Client: The target is an HMA domain-containing protein from Dyadobacter, possibly just one domain of it, and the binder is a nanobody.

Target sequence: MVEIFKTNVEKPNQARILINLIQLTFNGYAATFDLEDCDKVLRIKSADCEICAKSVIRVIRQSGFQAEILEDENQTTTLYSTKLSSLFQ

Starting nanobody: QVQLVESGGGLVQAGGSLRLSCAASGSTFSFDYMGWYRQAPGKQREVVATSYSGGRTKYADSVKGRFTISRDNDKNTVDLQMNNLKPEDTADYYCRASKLSYSGINYDYWGQGTQVTVSS

Modelled complex:
Amino acid sequence: MVEIFKTNVEKPNQARILINLIQLTFNGYAATFDLEDCDKVLRIKSADCEICAKSVIRVIRQSGFQAEILEDENQTTTLYSTKLSSLFQ
Amino acid sequence: QVQLVESGGGLVQAGGSLRLSCAASGSTFSFDYMGWYRQAPGKQREVVATSYSGGRTKYADSVKGRFTISRDNDKNTVDLQMNNLKPEDTADYYCRASKLSYSGINYDYWGQGTQVTVSS
Repeated sequence: MVEIFKTNVEKPNQARILINLIQLTFNGYAATFDLEDCDKVLRIKSADCEICAKSVIRVIRQSGFQAEILEDENQTTTLYSTKLSSLFQ
Repeated sequence: QVQLVESGGGLVQAGGSLRLSCAASGSTFSFDYMGWYRQAPGKQREVVATSYSGGRTKYADSVKGRFTISRDNDKNTVDLQMNNLKPEDTADYYCRASKLSYSGINYDYWGQGTQVTVSS
């Protein structure tokens, strides 16, 4: 499962701290930031468990930053040749 | 070994169109992220368009409505259709692909770039 967040995290050392915090707080979550993105995107991946976006957002906010789910900017849903993964992401 | 190869760059008149393509070779896994960046002389590199696994897309404000990113996970390719090109779109365009492992390691790959020049 993958979830993607818009944030206001600017500095690489802050991002590293938050990655470690998320991975320690949530068993089985992996995290990375794309800080070159203007929305300072956070990507979270989990193999076996559902990603609780509210809890992730809460951890980010408790650390002094902002986060929200990244909305799709394409009005038309694109079908990929992948199986059921095209339904929800 | 993963390699990203861009194609489709060139010289075009303002108002014209180009289609950039990027193919990932040497990988049997799908990427969480495939996207396009650009860098004009004397400017910082900027994101142009991104495609995430699951189908979400994102565009820089300056290209919304003119550029369309599309992705084929079976072929590990990502394309950028660029319409109504402007001189300010002139830049080196770079493909990026990234995979976050379940163990928390992020693998990040960049292409060598393809030049797009938009003349007045």

What is the site like?

Consultant: It is mostly strands and loops. The target presents basic R43 and K45 near A30, A31 and T32, with acidic residues including E3, D34, E36, D37, D39, D72 and E73. Numbering is sequential along each chain, not an antibody scheme. All structures and outcomes here are computed, with no experimental check.

Client: What does L100K in the binder's CDR3 do?

Consultant: L100 rests against the target's A30, A31, T32 and K45, and its backbone hydrogen-bonds to K45. The mutation brings a large predicted loss, with no reliable binding pose. Lysine probably suits this largely nonpolar patch poorly and puts like charge beside K45.

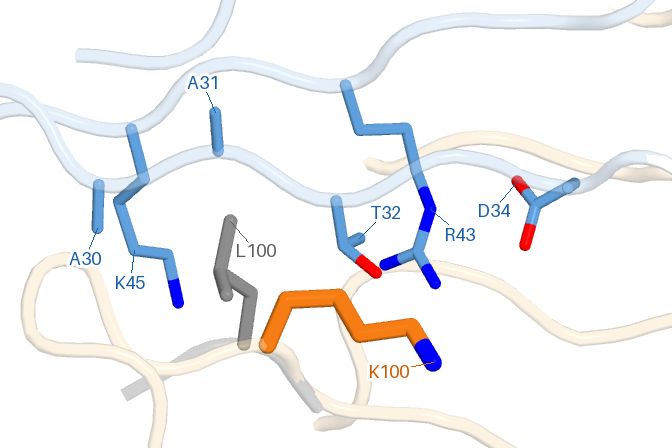
L100K on the earlier pose, near target A30, T32 and K45, with the old side chain gray, the new one orange and target residues blue. Here and below, any dashes link polar atoms that lie close in one sampled model; the text goes by what most predictions agree on, which may be fewer bonds.

Client: And G55V+R56G in CDR2?

Consultant: G55 grazes target D72. R56 forms a salt bridge with target E3, lies against I4 and D72, and hydrogen-bonds to the L70 backbone. Predicted affinity decreases sharply, and the pose is uncertain. Losing arginine's contacts is a plausible cause, though valine may also strain the loop.

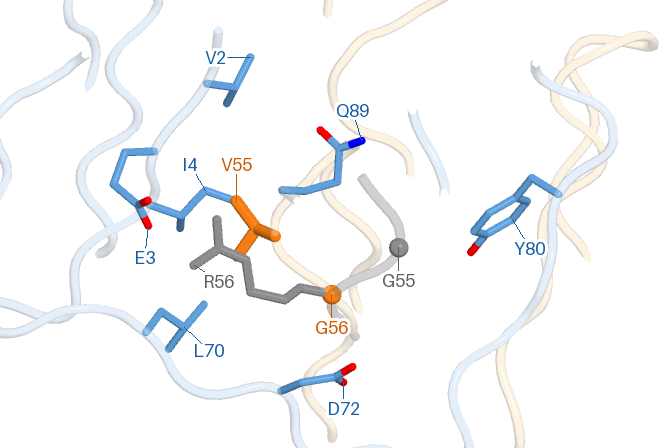
G55V+R56G on the earlier pose, near target E3, I4, L70 and D72.

Client: What about S101G?

Consultant: S101 only brushes target A30. Predicted affinity is essentially unchanged. Glycine brushes A30 too, so the serine side chain seems to contribute little. The starting design remains the running best.

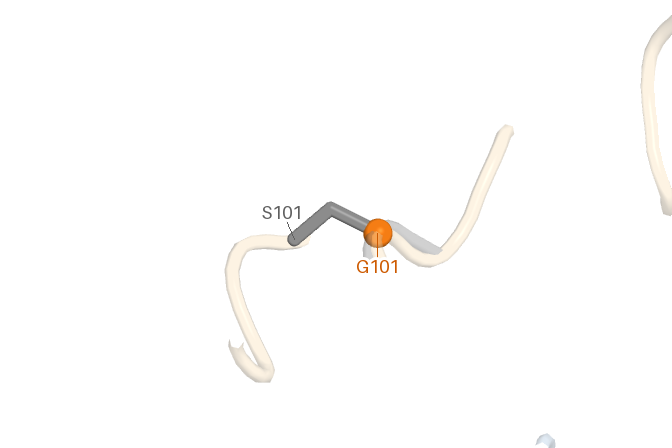
S101G, with no target residue close enough to draw.

Client: How does D32S in CDR1 fare?

Consultant: The binder's D32 makes salt bridges with target R43 and K45. The mutation is expected to reduce affinity greatly, and no dependable pose emerges. Neutral serine cannot balance those positive charges, which suggests the carboxylate is an anchor.

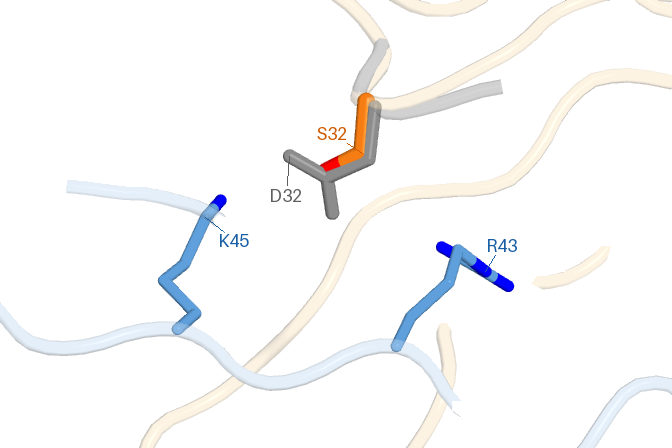
D32S on the earlier pose, near target R43 and K45.

Client: What happens with L100D?

Consultant: This replaces the leucine covering target A30, A31, T32 and K45. The predicted loss is large, and the binder has no convincing placement. Although aspartate complements K45 in charge, the patch apparently needs nonpolar bulk more.

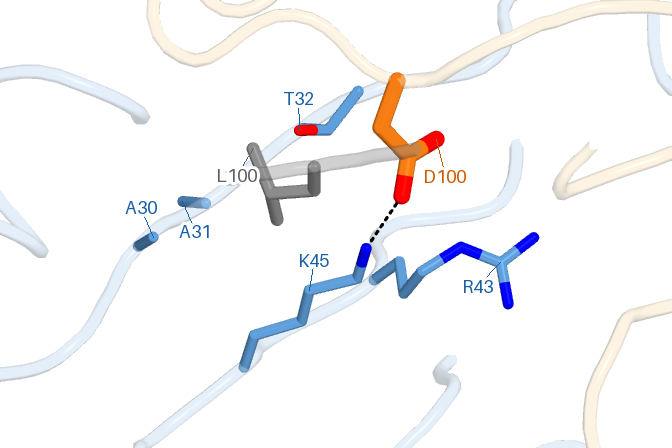
L100D near target A30, T32, R43 and K45.

Client: And D32L+G104V?

Consultant: D32 pairs with target R43 and K45, while G104 in CDR3 skims target Q23 and A30. Predicted affinity decreases steeply, leaving no trustworthy pose. Given D32S, removing the charge could be enough to explain this, so valine's effect is unknown.

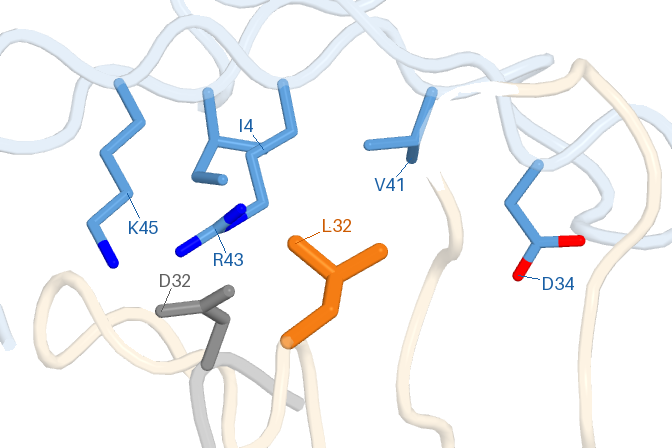
D32L near target D34, R43 and K45.

Client: What does R56K do?

Consultant: The arginine engages target E3, I4, D72 and the L70 backbone. Here predicted affinity increases, and the variant becomes the running best. Lysine keeps the E3 salt bridge, the L70 hydrogen bond and the D72 packing, but leaves I4. Retaining the charge probably preserves the fit, though the contacts don't explain the gain.

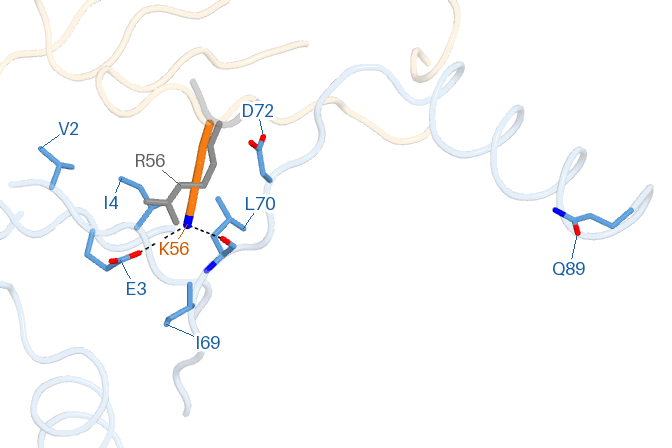
R56K near target E3, I4, L70 and D72.

Client: From there, what about K56S+K58Y?

Consultant: K56 pairs with target E3. K58 forms salt bridges with target D37 and D39 and also touches L70 and E73. The result is a large predicted loss, without a credible pose. Stripping both positive charges from an acidic surface is the likely cause, but their shares can't be separated.

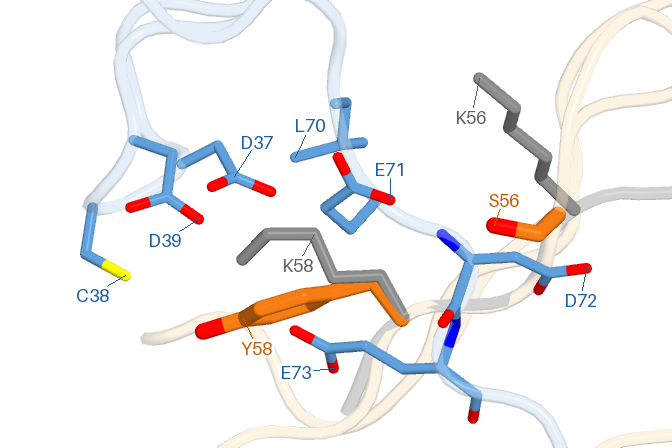
K56S+K58Y on the earlier pose, near target D37, D39, L70 and E73.

Client: How about K99H in CDR3?

Consultant: K99 sits close to target K45, positive beside positive. The mutation is expected to enhance affinity and joins the running best. Histidine makes only glancing contact with K45 and is mostly neutral, so the benefit probably comes from relieving repulsion.

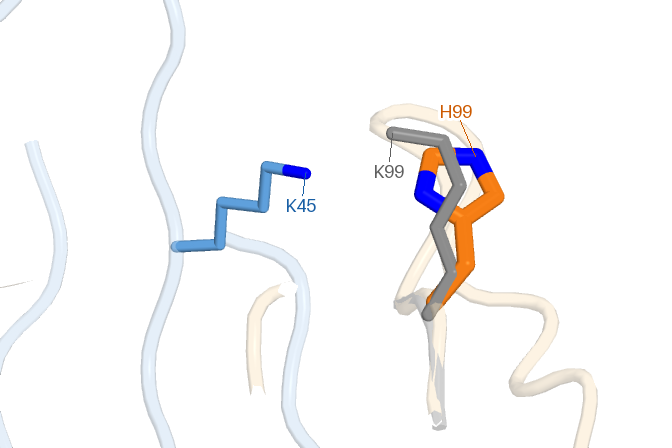
K99H beside target K45.

Client: And Y33K+R96S?

Consultant: Y33 in CDR1 leans on target R43. R96 in CDR3 pairs with target D34 but also brings like charge near R43. Together they give a predicted gain, and both are carried forward.

K33 takes over the D34 salt bridge, while S96 has no steady contact. The binder's K56 now reaches target I4, and its S98 loses a hydrogen bond to R43. Position 33 may serve D34 better, but K33 is also near R43, so repulsion persists and neither mutation can be credited alone.

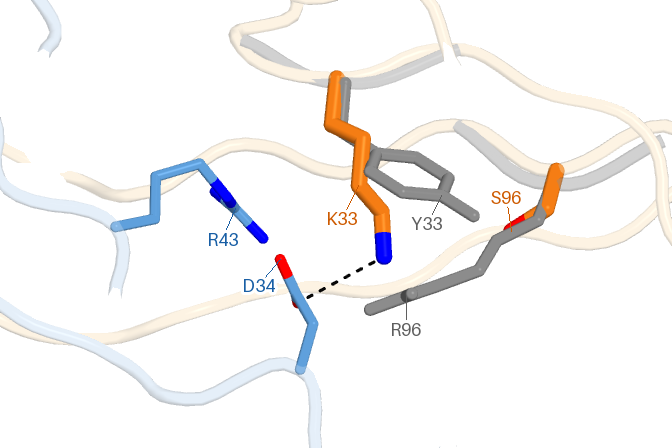
Y33K+R96S near target D34 and R43.

Client: What comes of G55N+L100S?

Consultant: G55 lightly touches target D72, and L100 covers the target patch around A30. Predicted affinity decreases. N55 still only grazes D72. S100 hydrogen-bonds to target T32 and keeps the backbone bond to K45, but the packing disappears. The binder's D32 and S53 gain contact with target V2, while D32 loses its R43 salt bridge. The polar bond probably cannot replace leucine's packing, though N55 may contribute.

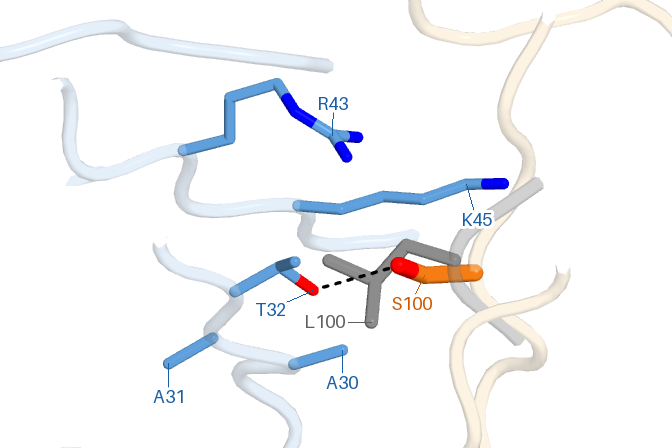
L100S near target A30, T32 and K45.

Client: What about K33F+Y52F?

Consultant: K33 pairs with target D34, and Y52 in CDR2 lies against target I4 and R43. This is expected to reduce affinity substantially. F33 touches R43 but cannot pair with D34, which instead hydrogen-bonds to the binder's Y37. F52 retains only I4. The salt bridge from binder D32 to R43 also goes, as does binder T57's hydrogen bond to D72. Losing both charge and hydroxyl may unsettle this polar network.

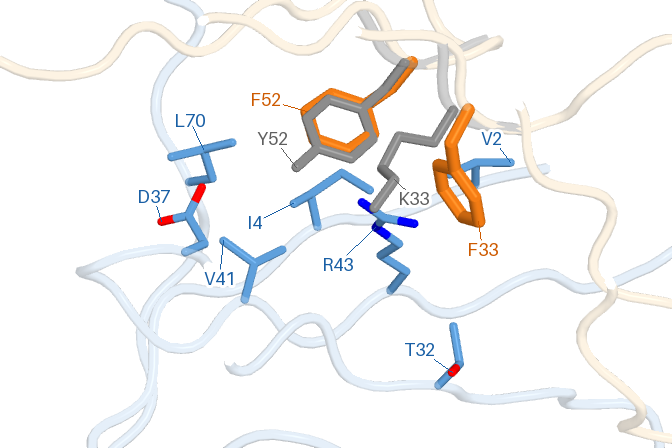
K33F+Y52F near target I4, V41 and R43.

Client: And N106H?

Consultant: N106 in CDR3 sits against target T32. There is a predicted loss. Yet histidine keeps that contact and adds hydrogen bonds to T32 and R43, and the binder's S98 bonds to R43 again. The contacts don't account for the result, a reminder that extra hydrogen bonds need not improve a design.

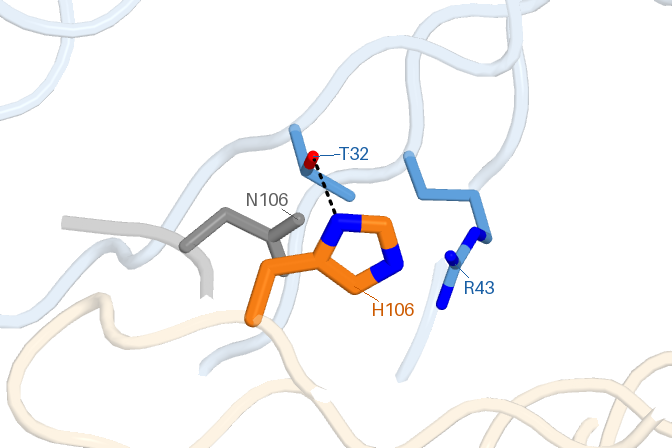
N106H near target T32 and R43.

Client: How does Y102V+G104T fare?

Consultant: Y102 lies across target K45, S46 and A47, while G104 skims target Q23, A30 and A31. Predicted affinity decreases markedly. The pose shifts: V102 meets target I19, T104 brushes P12 and R16, and the binder's D32 loses its K45 salt bridge. Removing the broad ring, adding bulk at the glycine, or both may displace CDR3.

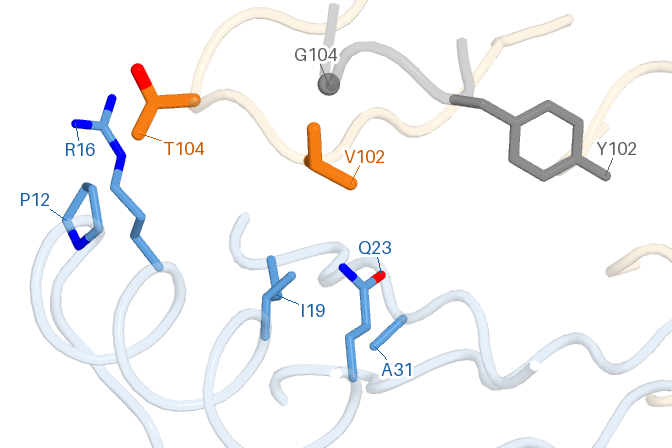
Y102V+G104T with the old binder laid onto the new pose, near target P12, R16 and I19.

Client: What about S53G+G54N in CDR2?

Consultant: S53 just reaches target V2, and G54 has no lasting contact. Predicted affinity increases, and both enter the running best. G53 still grazes V2, while N54 packs against it and hydrogen-bonds to its backbone and to target E3. The binder's Y52 also gains target V41. Asparagine's amide plausibly suits this strand, and glycine may let the loop adjust, but neither is tested alone.

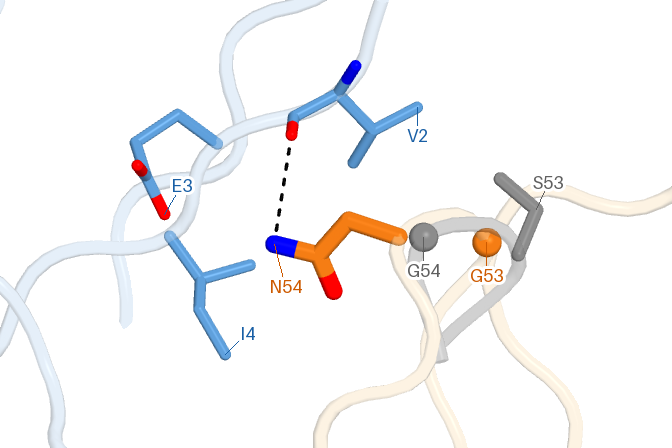
S53G+G54N near target V2, E3 and I4.

Client: And K56H+K58N?

Consultant: K56 pairs with target E3, and K58 with target D37 and D39. The outcome is a predicted loss. H56 touches target I4 and L70 and hydrogen-bonds to the E71 backbone. N58 hydrogen-bonds to D37 and D39, but neither new residue forms a salt bridge. The binder's N54 also trades V2 and E3 for I4 and L70. Neutral partners seem to serve this acidic surface less well than lysines.

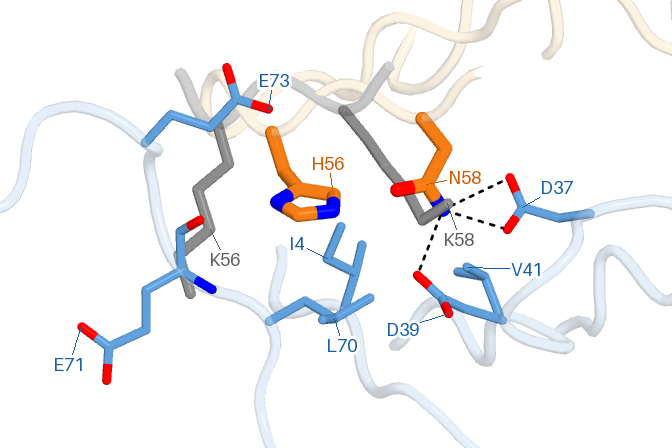
K56H+K58N near target I4, D37, D39 and E71.

Client: What does L100G do?

Consultant: Leucine's side chain contacts target A30, A31, T32 and K45. Removing it is expected to reduce affinity. Glycine keeps the backbone bond to K45 but none of the packing, and new contacts elsewhere, such as binder Y102 with target G28, don't make up for it. This single mutation suggests the nonpolar side chain itself matters.

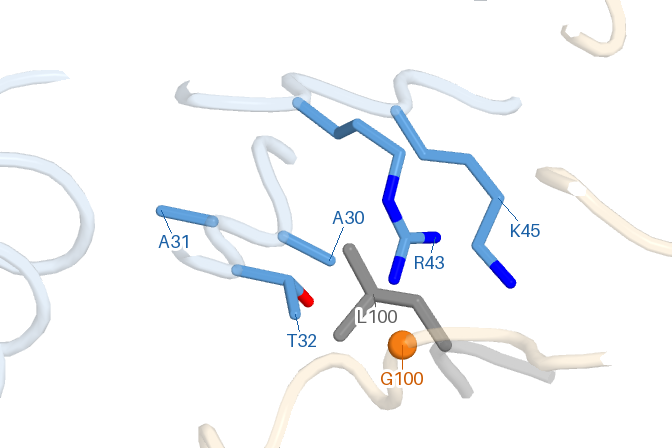
L100G near target A30, A31, T32 and K45.

Client: And K56L+L100D?

Consultant: K56 engages target E3, I4, L70 and D72, and L100 covers the A30 patch. The predicted loss is large. L56 touches L70 and D72 but has no charge for E3, and the binder's N54 loses its hydrogen bonds. D100 hydrogen-bonds to target T32 and pairs with R43, while the binder's D32 loses that partner. The new salt bridge thus seems only to replace an existing one, at the cost of leucine's packing. Both mutations may contribute.

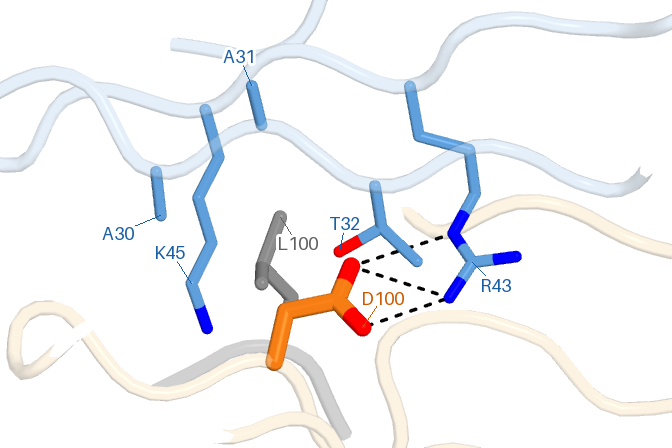
L100D near target T32, R43 and K45.

Client: Which design is best overall, and what does this target want?

Consultant: The best carries Y33K+S53G+G54N+R56K+R96S+K99H. It shows a large predicted gain over the start, and its modelled interface is confident.

Final nanobody: QVQLVESGGGLVQAGGSLRLSCAASGSTFSFDKMGWYRQAPGKQREVVATSYGNGKTKYADSVKGRFTISRDNDKNTVDLQMNNLKPEDTADYYCSASHLSYSGINYDYWGQGTQVTVSS

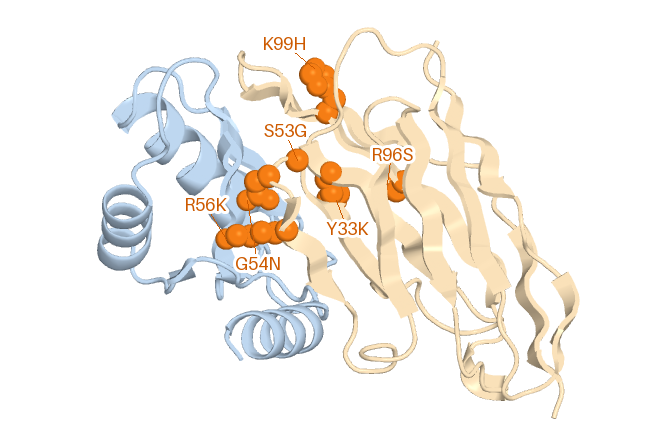
The final complex, with the target pale blue, the binder pale orange and side chains that differ from the start as orange spheres.

Consultant: The predictions favor charges matched to each part of the site. The binder's D32 supplies a negative charge for target R43 and K45, while its K33, K56 and K58 face target D34, E3 and the D37/D39 pair respectively. Its framework R45 and K64 pair with target E36 and E73, though neither is varied here.

They also favor nonpolar bulk at binder position 100, where leucine beats every replacement tried. With evidence only from paired mutations, they support tyrosines at 52 and 102, glycines at 53 and 104, serine at 96, and asparagine at 54 for target V2 and E3.

They argue against positive charge at binder positions 99 and 100 beside target K45, histidine at 106, neutralizing D32 or the CDR2 lysines, and trading L100's packing for polar contacts.